Reshaping a nanobody against a Spirochaetales NADH dehydrogenase

The starting design was a nanobody set against an NADH dehydrogenase from Spirochaetales, possibly a single domain of it.

Starting design: QVQLQESGGGLVQPGGSLRLSCAASGDISNHLQDGWYRQSPGKQRELVATIDSEGDTFHVYSVKGRFTISRENAKNAWYLQMNSLKPEDTGVYYCHALSRRLLLSWGQGTQVTVSS

Target: MKKNRVKICMGTACYVMGSTQLLRLEEEIGPDLCDLVEVEGVRCLGYCEDSSRGRAPFVTVDDECIADATVETVLEALRRRREADDEGGAS

In silico complex, binder last:
Amino acid sequence: MKKNRVKICMGTACYVMGSTQLLRLEEEIGPDLCDLVEVEGVRCLGYCEDSSRGRAPFVTVDDECIADATVETVLEALRRRREADDEGGAS
Amino acid sequence: QVQLQESGGGLVQPGGSLRLSCAASGDISNHLQDGWYRQSPGKQRELVATIDSEGDTFHVYSVKGRFTISRENAKNAWYLQMNSLKPEDTGVYYCHALSRRLLLSWGQGTQVTVSS
């Protein structure tokens, strides 16, 4: 049973840019996915000082970086990862 | 769950100083952000200052240079030193914590009134 890992940047820059609004993500995941997704806050993802990656707040889903993250963009990335894992699980 | 309690509020004249303290019921070393918000009459609660586990601080523009946030892990506490207070700083000040498990904790608030 593979779990997707969501890391929400809660470093000062992302925090000031509103990363706490992404905490609704745990509420939006719902009971169907709550055992399949881990959500955690991290102090630094390493992207805040690299402006070529886009704007804060930053989130990763299994190492896929999402800049200017919203609950909706994170949920969409989770759905893509779930669908890809299902297609890849031919055995 | 961490419980937070503010202290140090009160009535002060313009130009005066106050030091707010937030005492946490548990270890704060795992907190991602510890901070202060305020709510002025008729307005929404707004961030004032925040500090992370590495000591990185942020102060909103309106208080920068006058307010200083600090943190003492050994005492499970953080503080807001407020200097050069103005009437527009009047409001209820809340301490706020965000843990690594993404749990938000709020204090009950302490009143700060800046008036002659």

Residues are numbered sequentially along each chain. All structures and binding outcomes here were predicted by computer, not measured.

The binder's Gln33, Tyr37, Thr50, His96 and Leu98 surrounded target Tyr15. In CDR2, Asp52 and Glu54 met target Arg43, and Phe58 rested on target Val16. Leu32 of CDR1 and the CDR3 leucines covered the surface around target Met10, Leu23 and Gly41. Each trial altered the template, meaning the best design so far.

1. The first trial put asparagine in place of Asp56, which grazed target Thr12, and aspartate in place of Leu102, which lay against target Met10, Leu23, Val39, Glu40 and Gly41. The variant was a poorer predicted binder. It had no reliable pose, but a charge in that largely nonpolar patch was a plausible cost.

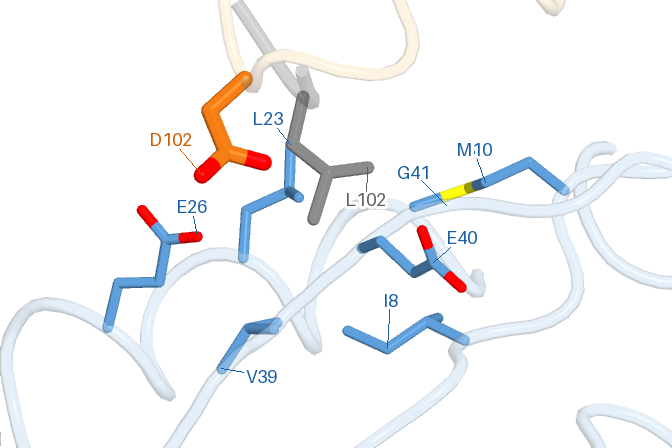
Aspartate (orange) in place of Leu102 (gray), overlaid on the template's pose, with target residues including Met10, Leu23 and Val39 in blue. Throughout, dashed lines are the polar contacts of just the one model drawn; the text counts only contacts that most of the models share.

2. Alanine went in place of Leu32, valine in place of Thr50 and phenylalanine in place of Leu102. On the target, Leu32 had touched Met10 and Gly41, Thr50 had touched Tyr15, and Leu102 had covered the nonpolar patch. The modelled interface deteriorated. The three swaps could not be separated, and no dependable contacts explained the loss.

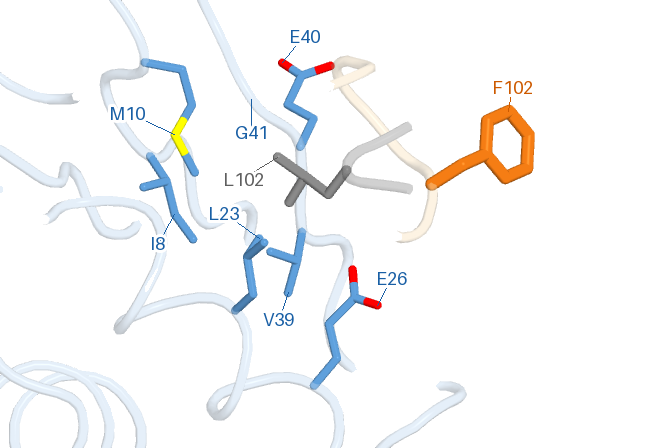
Phenylalanine in place of Leu102, overlaid on the template's pose near target Met10, Leu23 and Val39.

3. Serine in place of Phe58 and glutamine in place of Leu102 changed the residues facing target Val16 and the Met10 patch, respectively. Together they were predicted to weaken binding. The pose was uncertain, though both swaps probably sacrificed hydrophobic packing.

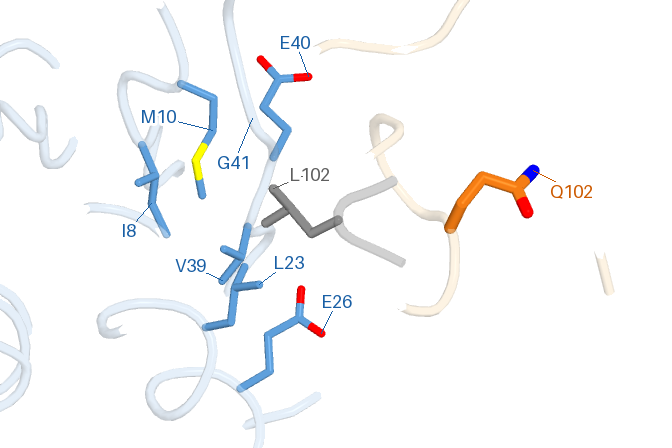
Glutamine in place of Leu102, overlaid on the template's pose near target Met10, Leu23 and Val39.

4. This trial paired aspartate in place of Glu54, which leaned on target Arg43, with glycine in place of Leu102, over target Met10 and Leu23. The pair was predicted to be deleterious. No clear pose emerged; glycine, lacking a side chain, presumably left the patch uncovered.

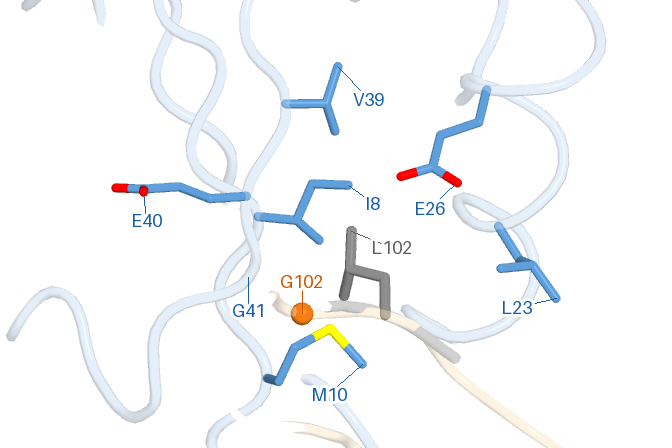
Glycine in place of Leu102, beside target Met10, Leu23 and Val39.

5. Aspartate in place of Glu54, beside target Arg43, was tried again, now with valine in place of Leu98, which touched target Met10 and Tyr15. The modelled interface improved, and this became the template. Asp54 formed a salt bridge with target Arg43, while Val98 kept the leucine's partners. Binder Leu32 also reached that arginine, Tyr37 settled against target Tyr15, and Arg100 gained a backbone-to-backbone hydrogen bond with target Gly41. The shorter side chains may have allowed a closer fit.

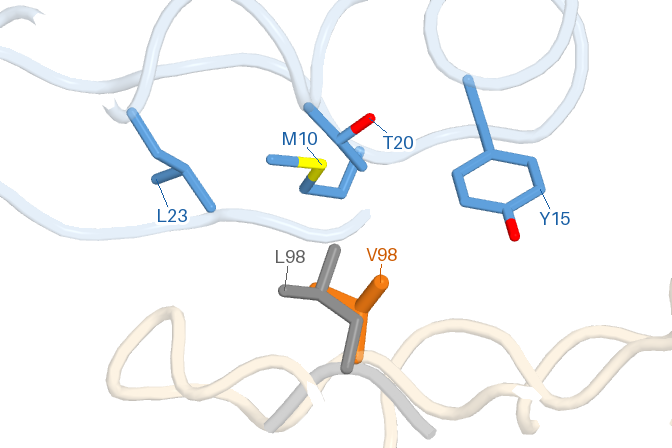
Valine in place of Leu98, among target Met10, Tyr15, Thr20 and Leu23.

6. Next came aspartate in place of Gln33 and leucine in place of Phe58. Gln33 had hydrogen-bonded to the target's Met10 backbone and Thr12 while resting on its Tyr15; Phe58 had touched target Thr12 and Val16. The result was a far poorer predicted binder. It could not be placed reliably, perhaps because aspartate cannot donate hydrogen bonds as an amide does.

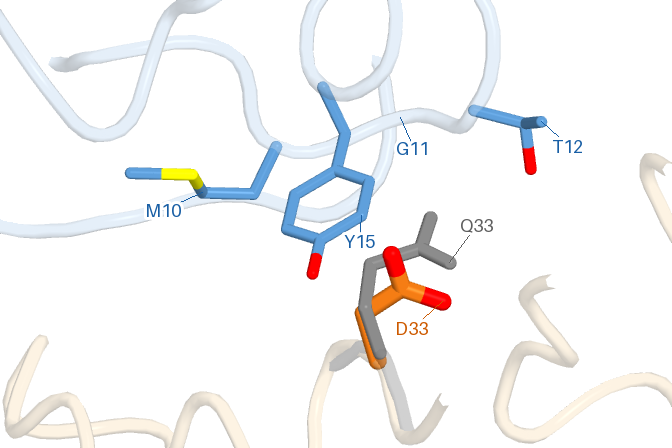
Aspartate in place of Gln33, overlaid on the template's pose near target Met10, Thr12 and Tyr15.

7. Tyrosine in place of Phe58, over target Thr12 and Val16, accompanied leucine in place of Val98, against target Met10 and Tyr15. The swaps were predicted to weaken binding. The pose was unresolved; restoring leucine may have undone the closer fit, although neither swap was tested alone.

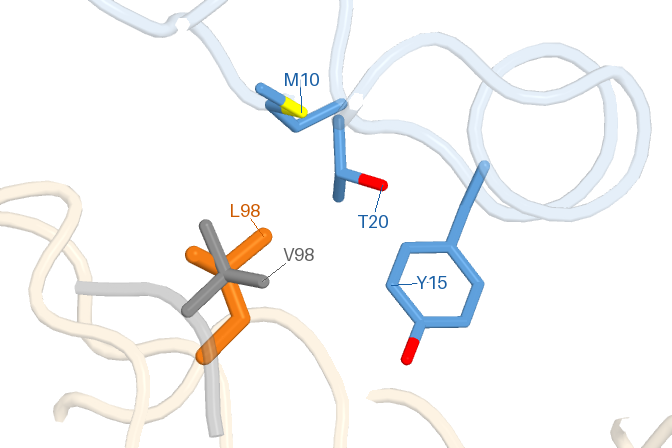
Leucine in place of Val98, beside target Met10, Tyr15 and Thr20.

8. Aspartate was put in place of Leu32, which spanned target Met10, Gly41, Val42 and Arg43, and serine in place of Asp54, the salt-bridge partner of that arginine. The modelled interface deteriorated sharply. No trustworthy pose remained, plausibly because nonpolar packing and a charge pair were removed together.

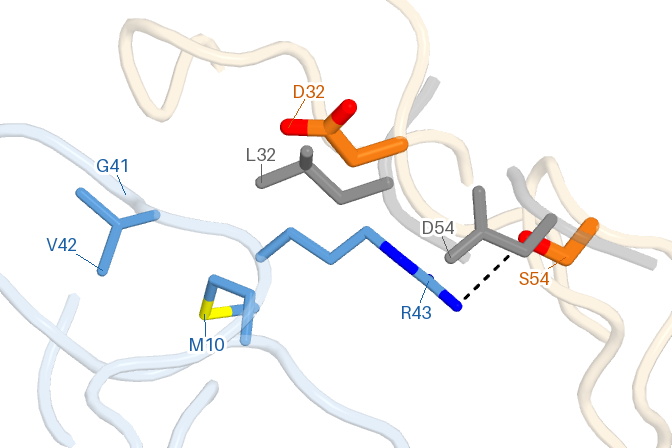
Aspartate in place of Leu32 and serine in place of Asp54, with target Met10, Gly41, Val42 and Arg43.

9. This trial placed glutamate in place of Asp54, paired with target Arg43, and tyrosine in place of Phe58, on target Thr12 and Val16. The combination was predicted to be neutral, so the template stood. Glu54 lay along the arginine and kept the salt bridge, and Tyr58 retained the ring's contacts. Both swaps apparently preserved the relevant chemistry.

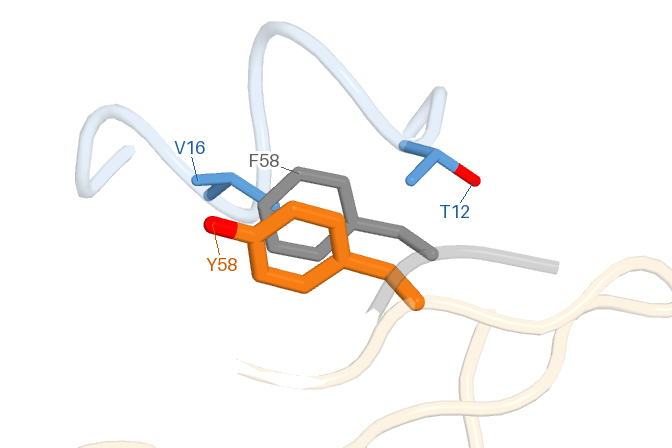
Tyrosine in place of Phe58, next to target Thr12 and Val16.

10. Tyrosine in place of Gln33 was combined with histidine in place of Phe58. The glutamine had engaged target Met10, Thr12 and Tyr15, and the phenylalanine target Thr12 and Val16. Binding was predicted to weaken greatly. The geometry was uncertain, but a bulky ring may not have fitted the amide's space.

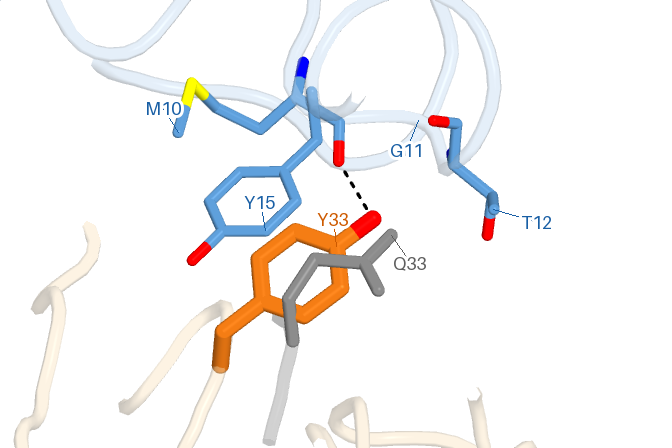
Tyrosine in place of Gln33, by target Met10, Gly11, Thr12 and Tyr15.

11. The swaps were glutamate in place of Phe58, which covered target Thr12 and Val16, and isoleucine in place of Leu104, which touched target Leu23. They gave a poorer predicted binder. Without a firm pose, one possible reading was that a carboxylate made a poor partner for the target's valine.

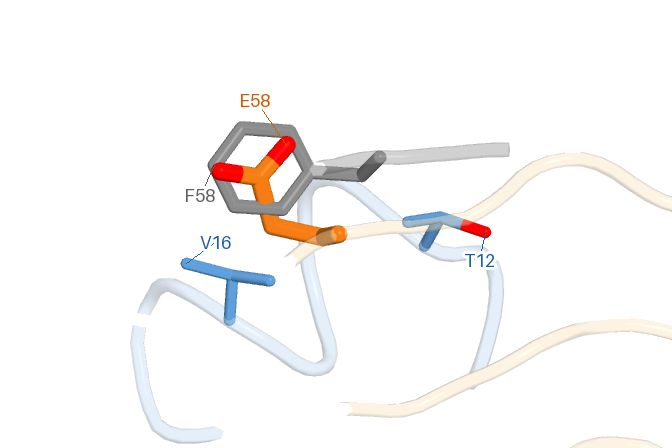
Glutamate in place of Phe58, next to target Thr12 and Val16.

12. Asparagine went in place of Gln33, the partner of target Met10, Thr12 and Tyr15, and valine in place of Asp56, which had no consistent contact. The pair was predicted to strengthen binding and entered the template. Asn33 kept the bond to the target's Met10 backbone and the Tyr15 contact but lost the bond to Thr12. Val56 rested on target Thr12 and bonded to it through its own backbone, while Asp52 gained hydrogen bonds there and contact with target Gly11. This tighter seating of CDR2 seemingly outweighed the lost packing of Tyr37 on target Tyr15 and Phe58 on target Thr12.

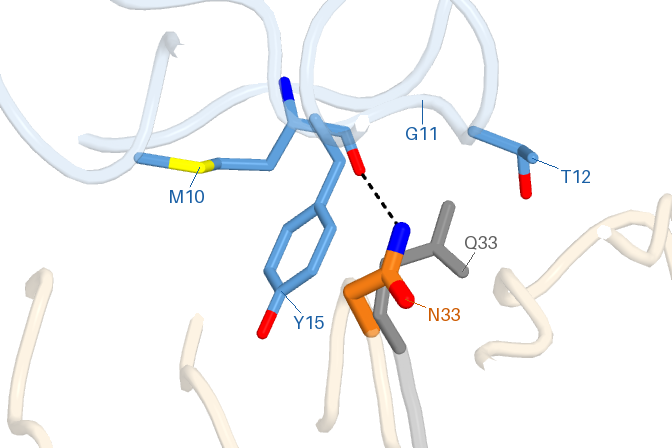
Asparagine in place of Gln33, by target Met10, Gly11, Thr12 and Tyr15.

13. Phenylalanine in place of Asn33, which held the target's Met10 backbone and Tyr15, came with valine in place of Phe58, on target Val16. The change was predicted to be strongly deleterious. No convincing pose was found; once more, position 33 may have needed its amide.

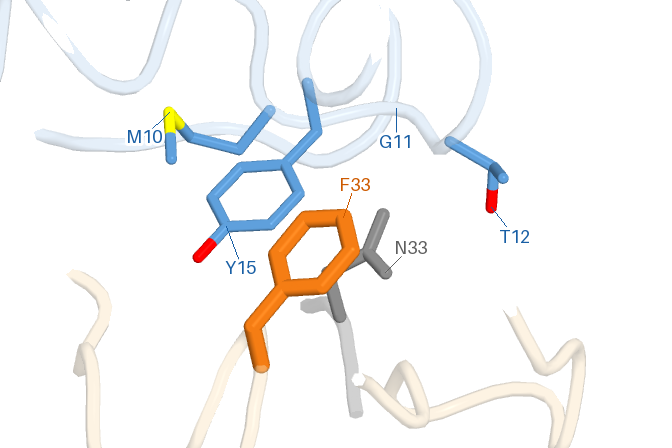
Phenylalanine in place of Asn33, by target Met10, Gly11, Thr12 and Tyr15.

14. This trial put aspartate in place of Thr50, isoleucine in place of Val98 and isoleucine in place of Leu102. The old residues had touched the target's Tyr15, Met10 and nonpolar patch, respectively. The modelled interface deteriorated badly. With the pose in doubt, a charge beside target Tyr15 and altered branching at binder position 102 were both possible causes.

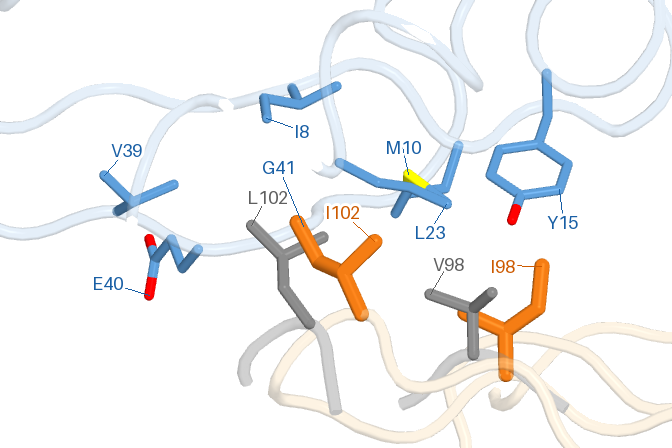
Isoleucine in place of both Leu102 and Val98, among target Met10, Tyr15, Leu23 and Val39.

15. Threonine was tried in place of Asp34, which made no lasting target contact, with glutamate in place of Arg100, whose backbone bonded to that of target Gly41. The variant was a better predicted binder and became the template. Glu100 kept the backbone bond and Thr34 gained no steady partner, so the contacts did not explain the gain.

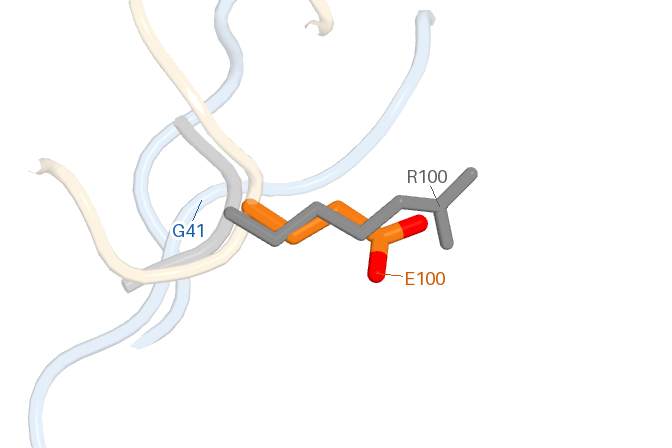
Glutamate in place of Arg100, beside target Gly41.

16. Leucine in place of His31, which had no regular target partner, was paired with glutamine in place of Leu104, against target Leu23. Predicted binding was essentially unchanged, and neither swap was kept. Leu31 likewise found no partner, and Gln104 still touched target Leu23, suggesting that this contact tolerated a polar tip.

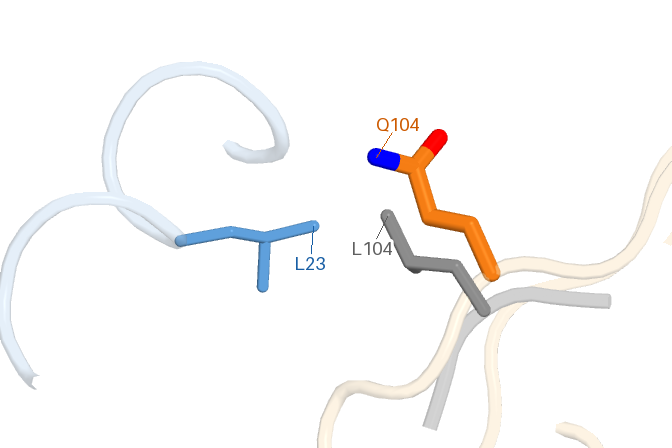
Glutamine in place of Leu104, beside target Leu23.

17. Tyrosine in place of Phe58, isoleucine in place of Val98 and glutamine in place of Leu104 came together. On the target, Phe58 had touched Val16, Val98 had touched Met10 and Tyr15, and Leu104 had touched Leu23. The set was predicted to be beneficial and was carried forward. Tyr58 and Gln104 kept those partners, while Ile98 spanned target Met10 and Leu23, leaving Tyr15. The other swaps had appeared in neutral trials, hinting at a role for isoleucine, but no variant isolated it.

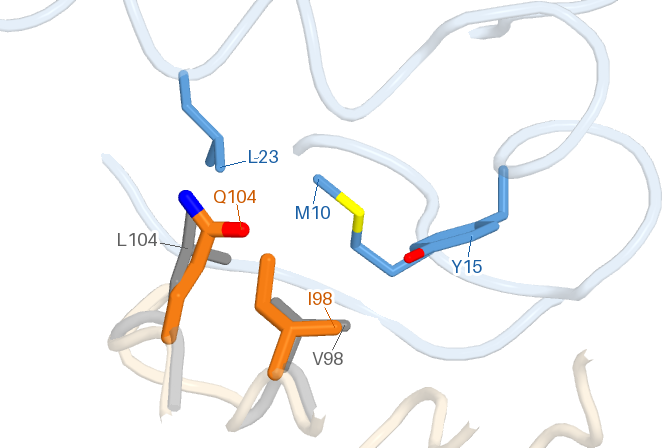
Isoleucine in place of Val98 and glutamine in place of Leu104, with target Met10, Tyr15 and Leu23.

18. Phenylalanine went in place of Leu32, leucine in place of Glu100 and valine in place of Leu102. Both original leucines had touched target Met10 and the stretch around Gly41, to whose backbone Glu100 bonded. This was a far poorer predicted binder. It lacked a dependable pose; enlarging one leucine and shrinking the other may have spoiled the fit.

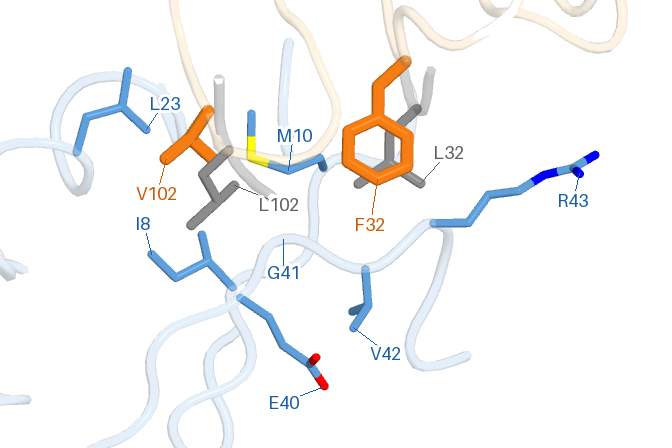
Phenylalanine in place of Leu32 and valine in place of Leu102, around target Met10, Leu23, Gly41 and Arg43.

The best design came from trial 17 and carried Asn33, Thr34, Asp54, Val56, Tyr58, Ile98, Glu100 and Gln104. It was a far better predicted binder than the start, with an interface modelled at moderate confidence.

Final design: QVQLQESGGGLVQPGGSLRLSCAASGDISNHLNTGWYRQSPGKQRELVATIDSDGVTYHVYSVKGRFTISRENAKNAWYLQMNSLKPEDTGVYYCHAISERLLQSWGQGTQVTVSS

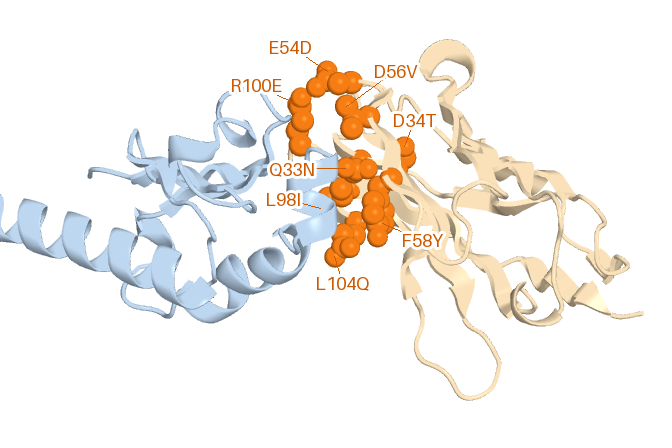
The final complex, with the target pale blue, the binder pale orange and side chains differing from the start as orange spheres.

The predictions favored aliphatic cover for target Met10 and its surroundings: leucine at binder positions 32 and 102, and isoleucine or valine at 98. Around target Tyr15 they favored an amide at 33, with Tyr37, Thr50 and His96 completing the site. In CDR2, the preferred designs set Asp52 and Val56 against target Thr12, an acid at 54 against target Arg43, and phenylalanine or tyrosine at 58 against target Val16. Position 100 contacted the target through its backbone, and 104 accepted leucine or glutamine.

Because swaps always came in groups, the warnings were inferences too. The predictions disfavored every variant that replaced Leu32 or Leu102, put an acid or aromatic ring at 33, changed Thr50, or gave position 58 anything but phenylalanine or tyrosine.